Side-chain changes in a minibinder against ATP synthase subunit delta

The target is ATP synthase subunit delta from an Acidobacteriota bacterium.

Target sequence: MISSAVAGRYARSLADVVFEERVEARVLEDLERFREIFAAVPDVLETFDSPAVAREAKGRLLEGLLERYPVSPVAANFLRVLLQNNRMRHFSPILDAFGKAVDARRGVVRARVTSAARLGEPELKMVEAGLSRFTGARVQVEPRTDPDLIGGCVVEIGSTVFDGSIRTRLAEVKRRLADARPERAPEARQD

Starting binder sequence: PPSPIEIQADYLMILAEIVGIDDDEEFRELYRKVKESDDEEERERLLEEMGERFKELFERLASD

Here is the predicted structure of the unmutated complex.
């Protein structure tokens, strides 16, 4: 089991390279494709993780995959580094940490907004703009619909949850957005 | 994007290349058919045959 600190170090190092080289979007795409390959054929990761398989053979397996599924040089080198350090079995957690590191460097915050009724594009834009002002960051809204929600919405930003399911709590959020500093936050959901 | 069956066939071919049994004519033909087939049921059958041929070839190699 890899600790979040170790995954964070790999992710931060890769983030440094991709932002310097201006290839963060391409490398994310490349590594997500390899996550799909590993999910489709779990035996590949099992082979990489096996102490019974010679390191040279693991290297030839990776190069064979890279020949058939070409990726950018940065992505290919990263996969080689993971193999060399015996970290390939932790690829998915490392990729998750990398995605978060990219988001952090871009100043992007993801907000999951659950509402009782589907929000139209104008409403999504208003919510996104309001959340961006509130957080001081660029917010990407991930809309969800839950018909069981009564009279409001639930906003999840990082690990913080704002439960506006009651109309009064939604008005509190709107008031805080207008005043720059809310008097009291709605009850947060654990995550 | 390649299907899981195509990825499995690619994996078997890579393994065959690593162990030196990739030049078998029957094995290469099965691989080609998996990659060219449009019928998912046929692809699964061909992949099974490819796996069985790999095992047969590998056992010959291991038995010296």

All structures and changes in binding described here are computed predictions, not measurements.

1. With I7→D and I14→Y in the binder, predicted affinity is far lower than for the starting design, which serves as the reference. Binder I7 lies against target I37 and V41, and binder I14 against target L61, G64, L65 and R68. The variant has no reliable pose, but a charge on the first nonpolar patch and a bulky ring on the second are both plausible liabilities.

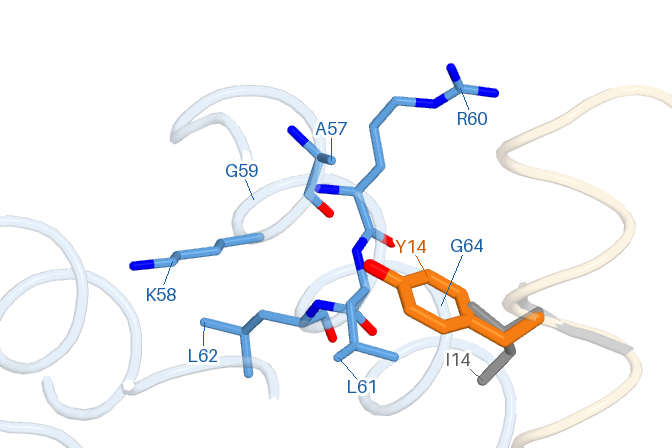
I14→Y overlaid on the reference pose near target R60, L61 and G64, with the old side chain in gray, the new one in orange and target residues in blue. In every panel, a dashed line is a polar contact in that particular model; only those that persist from model to model count as bonds in the text.

2. The pair I7→A and D10→N is predicted to be strongly deleterious, and the binder cannot be placed with confidence. In the reference, binder D10 rests against target R68 and Y69 and hydrogen-bonds to the tyrosine. Asparagine removes a negative charge beside the arginine, while alanine probably covers little of target I37 and V41.

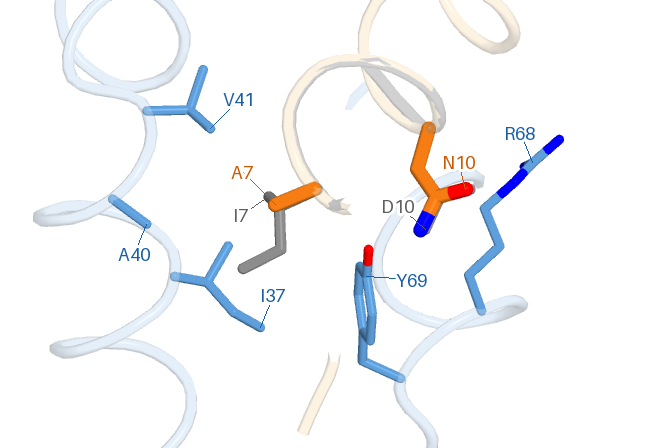
I7→A and D10→N overlaid on the reference pose, with target I37, V41, R68 and Y69.

3. A variant carrying Y11→H and I14→E ranks far lower. Binder Y11 ordinarily packs against target D43, V44 and L61 and hydrogen-bonds to T47. No dependable structure emerges, although histidine's shorter reach and a glutamate among the target's leucines could each be costly.

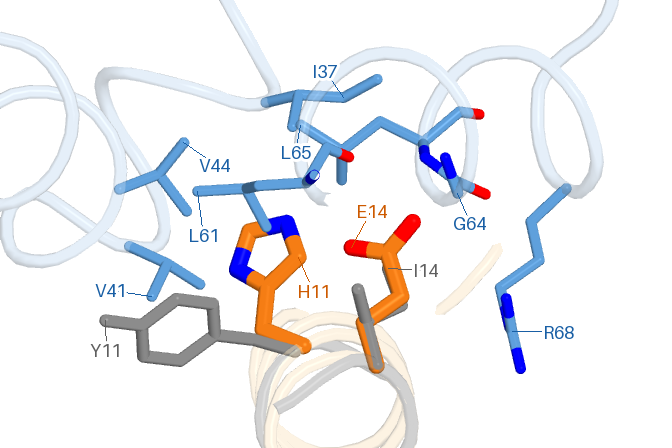
Y11→H and I14→E overlaid on the reference pose, with target V44, L61, G64 and L65.

4. Combining D10→Q with I18→Y is computed to be highly unfavorable, and the binding mode becomes uncertain. Glutamine is longer than aspartate and uncharged, so it may not reproduce the fit to target R68 and Y69. Binder I18 sits against target R60 and L61, where a tyrosine could be too large.

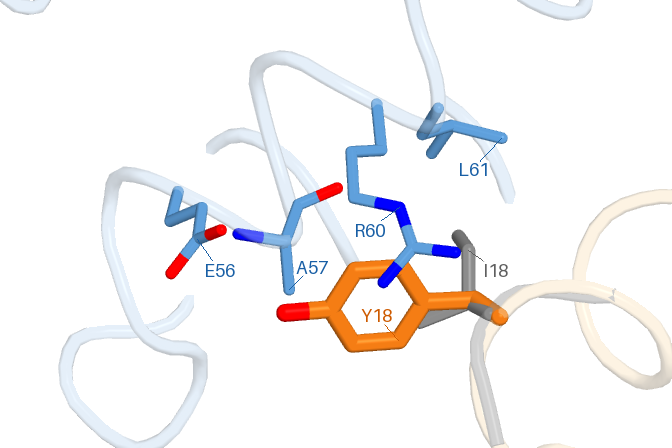
I18→Y overlaid on the reference pose, with target A57, R60 and L61.

5. Predicted affinity is much lower with D10→F, Y11→M and I14→L together. The new side chains cannot form the hydrogen bonds that binder D10 and Y11 make to target Y69 and T47, and leucine reshapes the surface offered to L61 and L65. With no credible pose to inspect, the suggestion is only that a greasier helix does not replace specific polar pairing.

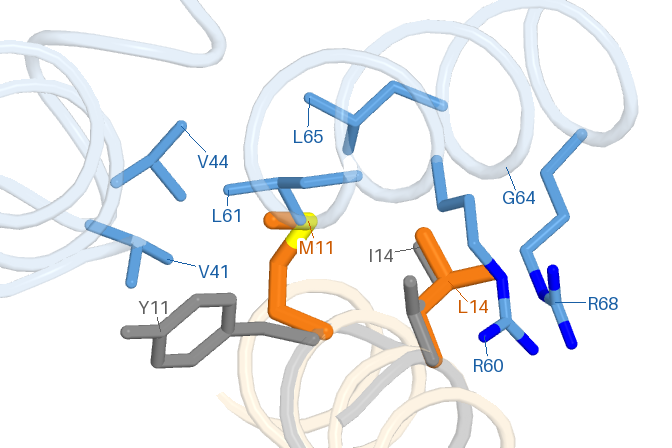
Y11→M and I14→L overlaid on the reference pose, with target V44, L61 and L65.

6. The changes E6→K, Y11→G and E17→D are predicted to be severely deleterious, leaving the complex ill-defined. Binder E6 only grazes target Y69, but E17 forms a salt bridge with target R68 and a backbone hydrogen bond with R60. Aspartate may be too short for that bridge, while glycine removes the whole Y11 side chain and tends to weaken a helix.

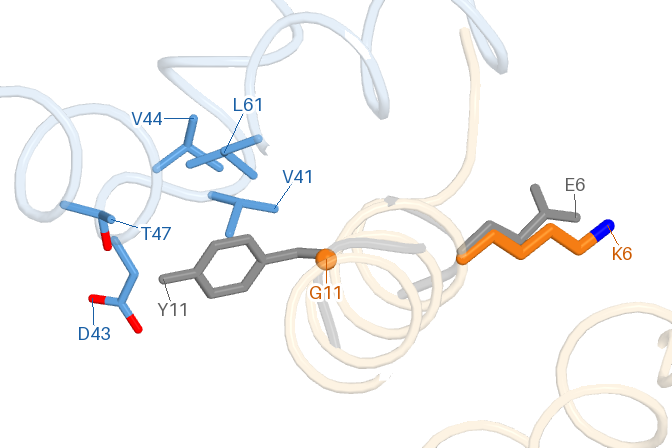
Y11→G and E6→K overlaid on the reference pose, with target D43, V44, T47 and L61.

7. With M13→D, I14→Y and E17→Q, the binder ranks far lower and has no convincing placement. Binder M13 merely brushes target R68, whereas E17 pairs with it through a charge that glutamine lacks. Tyrosine at position 14 may again be at fault: target G64 has no side chain and invites a close approach, which a large ring could obstruct.

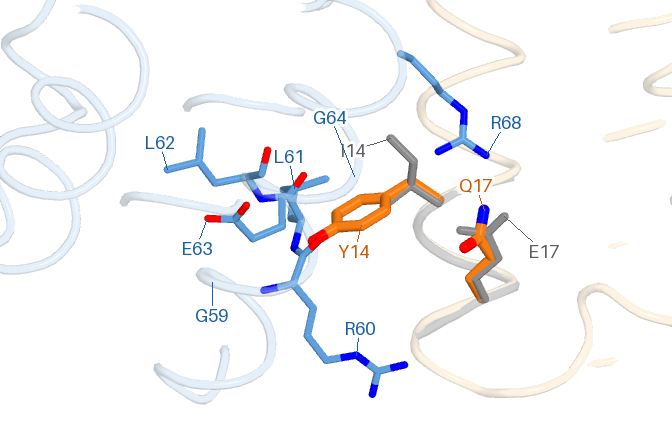
I14→Y and E17→Q overlaid on the reference pose, with target R60, L61, G64 and R68.

8. The set P2→A, I7→V and I14→L is computed to be strongly unfavorable. Binder A2 scarcely reaches target Y69, against which the proline packs, and binder D10 also stops packing on that ring. V7 keeps target V41 but loses I37, L14 has the same neighbors as the isoleucine, and binder Y11 gains a hydrogen bond to the backbone of target D43. Looser packing around Y69 or the altered branching at position 14 may contribute, but the contacts single out no cause.

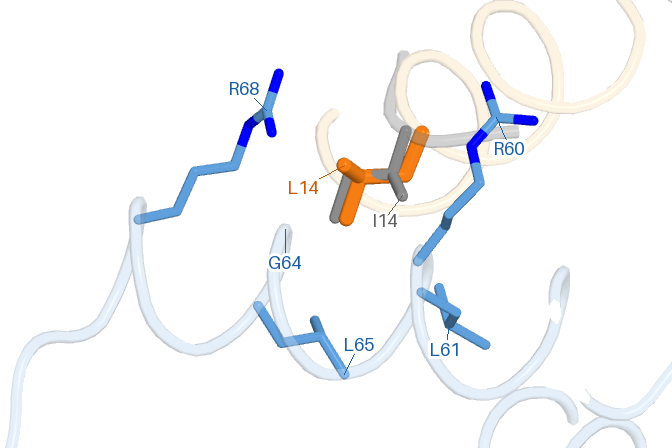
I14→L, with target L61, G64, L65 and R68.

9. On its own, Q8→F is predicted to be beneficial. The binder's glutamine packs only against target V41, while phenylalanine keeps that contact and extends to D43. The ring probably covers the nonpolar valine better than a polar amide does. This variant becomes the reference, and F8 is carried forward.

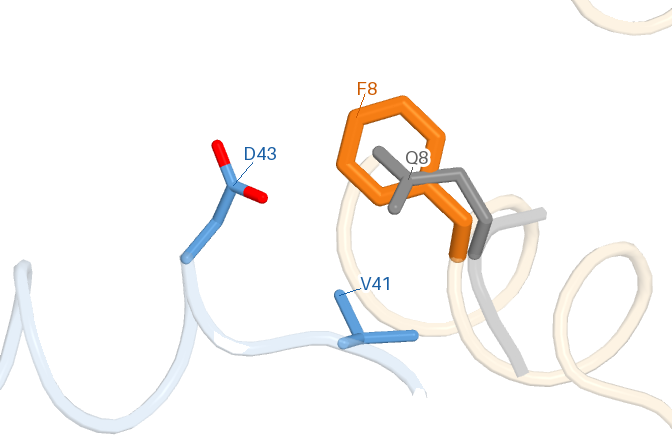
Q8→F, with target V41 and D43.

10. Adding P1→Q, Y11→F and I14→F gives a far lower predicted affinity and no trustworthy pose. Binder P1 has no persistent contact with the target, so suspicion falls on the other changes. F11 lacks the hydroxyl that bonds to target T47, and F14 may crowd the site around G64, as proposed for tyrosine.

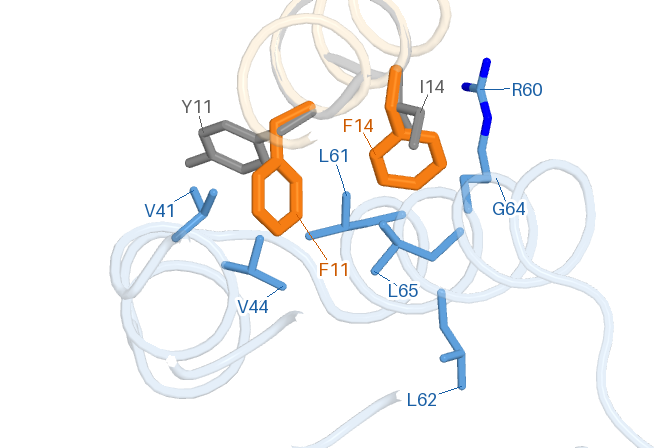
Y11→F and I14→F overlaid on the reference pose, with target V44, L61, G64 and L65.

11. The variant with I7→T, D10→Q and Y31→R ranks much lower, and its position on the target is unresolved. In the present reference, binder D10 forms a salt bridge with target R68 as well as its hydrogen bond to Y69, and glutamine cannot supply the charge. Threonine brings a hydroxyl to the nonpolar site at target V41. Binder Y31, on the second helix, only skims R68, but an arginine there could repel it.

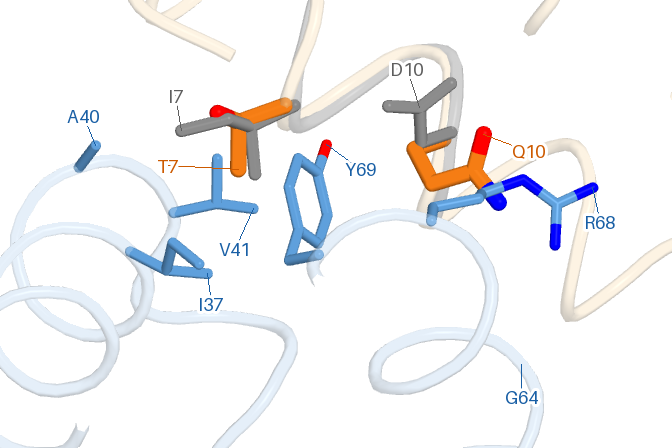
I7→T and D10→Q overlaid on the reference pose, with target I37, V41, R68 and Y69.

12. Together, I7→Y and Y11→E are computed to be very unfavorable, and no firm binding mode is found. Tyrosine may overfill the space beside target I37 and V41. Glutamate replaces the ring that covers target V44 and L61 with a negative charge, which nearby D43 would be expected to repel.

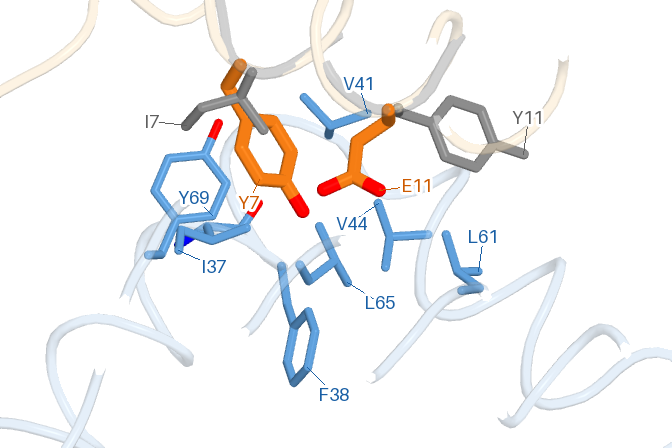
I7→Y and Y11→E overlaid on the reference pose, with target I37, V41, V44 and L61.

13. For P2→A, E17→S and I18→E, predicted affinity is far lower. Binder S17 makes no lasting contact, so the links from E17 to target R60 and R68 disappear. I18 packs on target A57, R60 and L61 in this reference; E18 keeps A57 and forms a salt bridge with R60, but leaves L61. Binder A2 still meets target Y69, although D10 loses its packing there, as in variant 8. The new ion pair apparently cannot offset these losses.

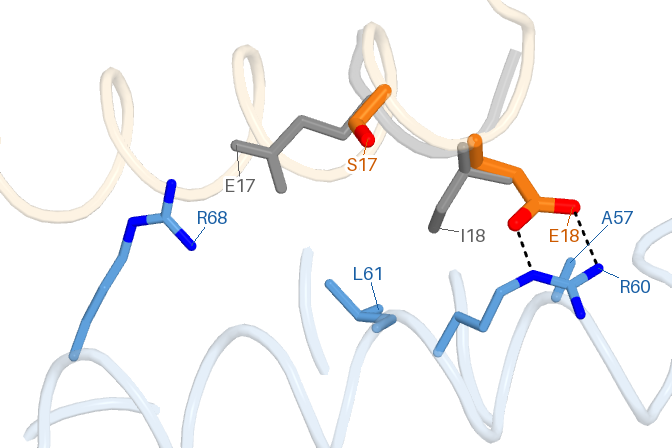
E17→S and I18→E, with target A57, R60, L61 and R68.

14. The chemically conservative pair Y11→F and I14→L is predicted to be strongly deleterious. Binder F11 still packs on target D43, V44 and L61 and lies against T47, but the hydrogen bond is gone. L14 retains target L61, G64 and L65 and loses R68. Since most of the packing survives, the tyrosine hydroxyl, the exact shape of isoleucine, or both seem to matter.

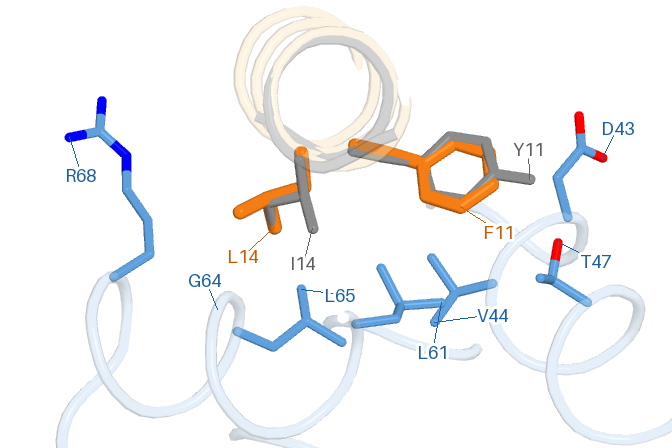
Y11→F and I14→L, with target V44, T47, L61, L65 and R68.

15. With I7→V, I21→V and G51→K, predicted affinity is higher. Binder V7 holds target V41 and gives up I37, just as in variant 8, so that loss alone is unlikely to account for the earlier result. Binder positions 21, in a loop, and 51, in the third helix, make no stable target contact before or after. Lysine may steady that helix better than glycine, but the contacts do not explain the gain. All three changes pass into the reference.

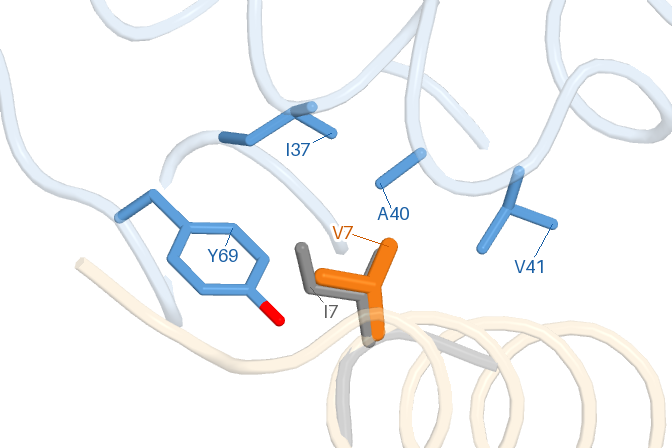
I7→V, with target I37, A40, V41 and Y69.

16. The combination of P2→I and E6→T is computed to be favorable. In the binder's N-terminal loop, P2 rests on target Y69, whereas I2 packs against E36 and I37. T6, like the glutamate, makes only glancing contact with Y69. Renewed coverage of I37 is a plausible source of the gain, although neither change is tested alone. Both are retained.

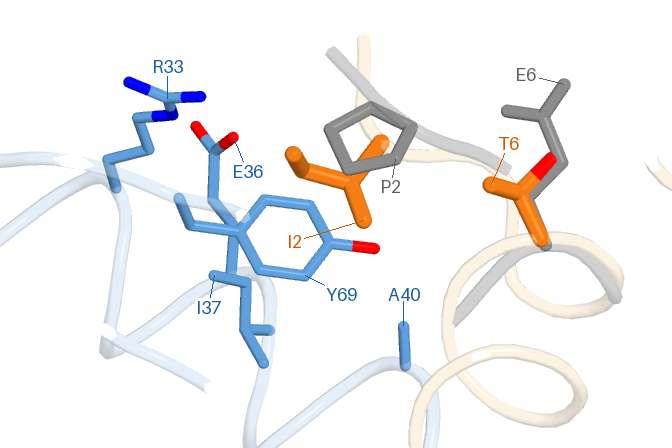
P2→I and E6→T, with target E36, I37 and Y69.

Variant 16 is the best design overall, ranking far higher than the start with a confidently predicted interface. It carries P2→I, E6→T, I7→V, Q8→F, I21→V and G51→K.

Final binder sequence: PISPITVFADYLMILAEIVGVDDDEEFRELYRKVKESDDEEERERLLEEMKERFKELFERLASD

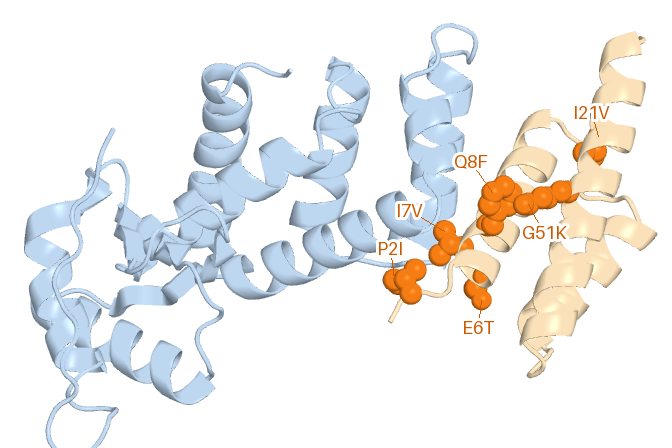
The whole final complex, with the target in pale blue, the binder in pale orange and side chains that differ from the start as orange spheres.

The predictions favor a binder whose first helix lays closely fitting nonpolar side chains on this target, with polar partners alongside. At the center, they favor tyrosine at binder position 11, covering target V44 and L61 and bonding to T47, and isoleucine at 14, against L61, G64, L65 and R68. Binder I18 continues this surface over target R60 and L61. Acidic D10 and E17 pair with target R68, and D10 also bonds to Y69. Every variant altering any of these positions ranks far lower, though always with several changes at once, so the individual requirements are inferred.

Toward the binder's N-terminus, the predictions favor nonpolar coverage: isoleucine at 2 on target E36 and I37, proline at 4 on A40, valine or isoleucine at 7 on V41, and phenylalanine at 8 on V41 and D43. Only F8 has a predicted benefit shown in isolation. The same comparisons argue against aromatic rings at binder positions 7, 14 and 18, charged or polar groups in place of those aliphatic side chains, and loss of the acids facing target R68. Even close substitutes, such as phenylalanine at 11 or leucine at 14, appear only in variants predicted to bind much more weakly.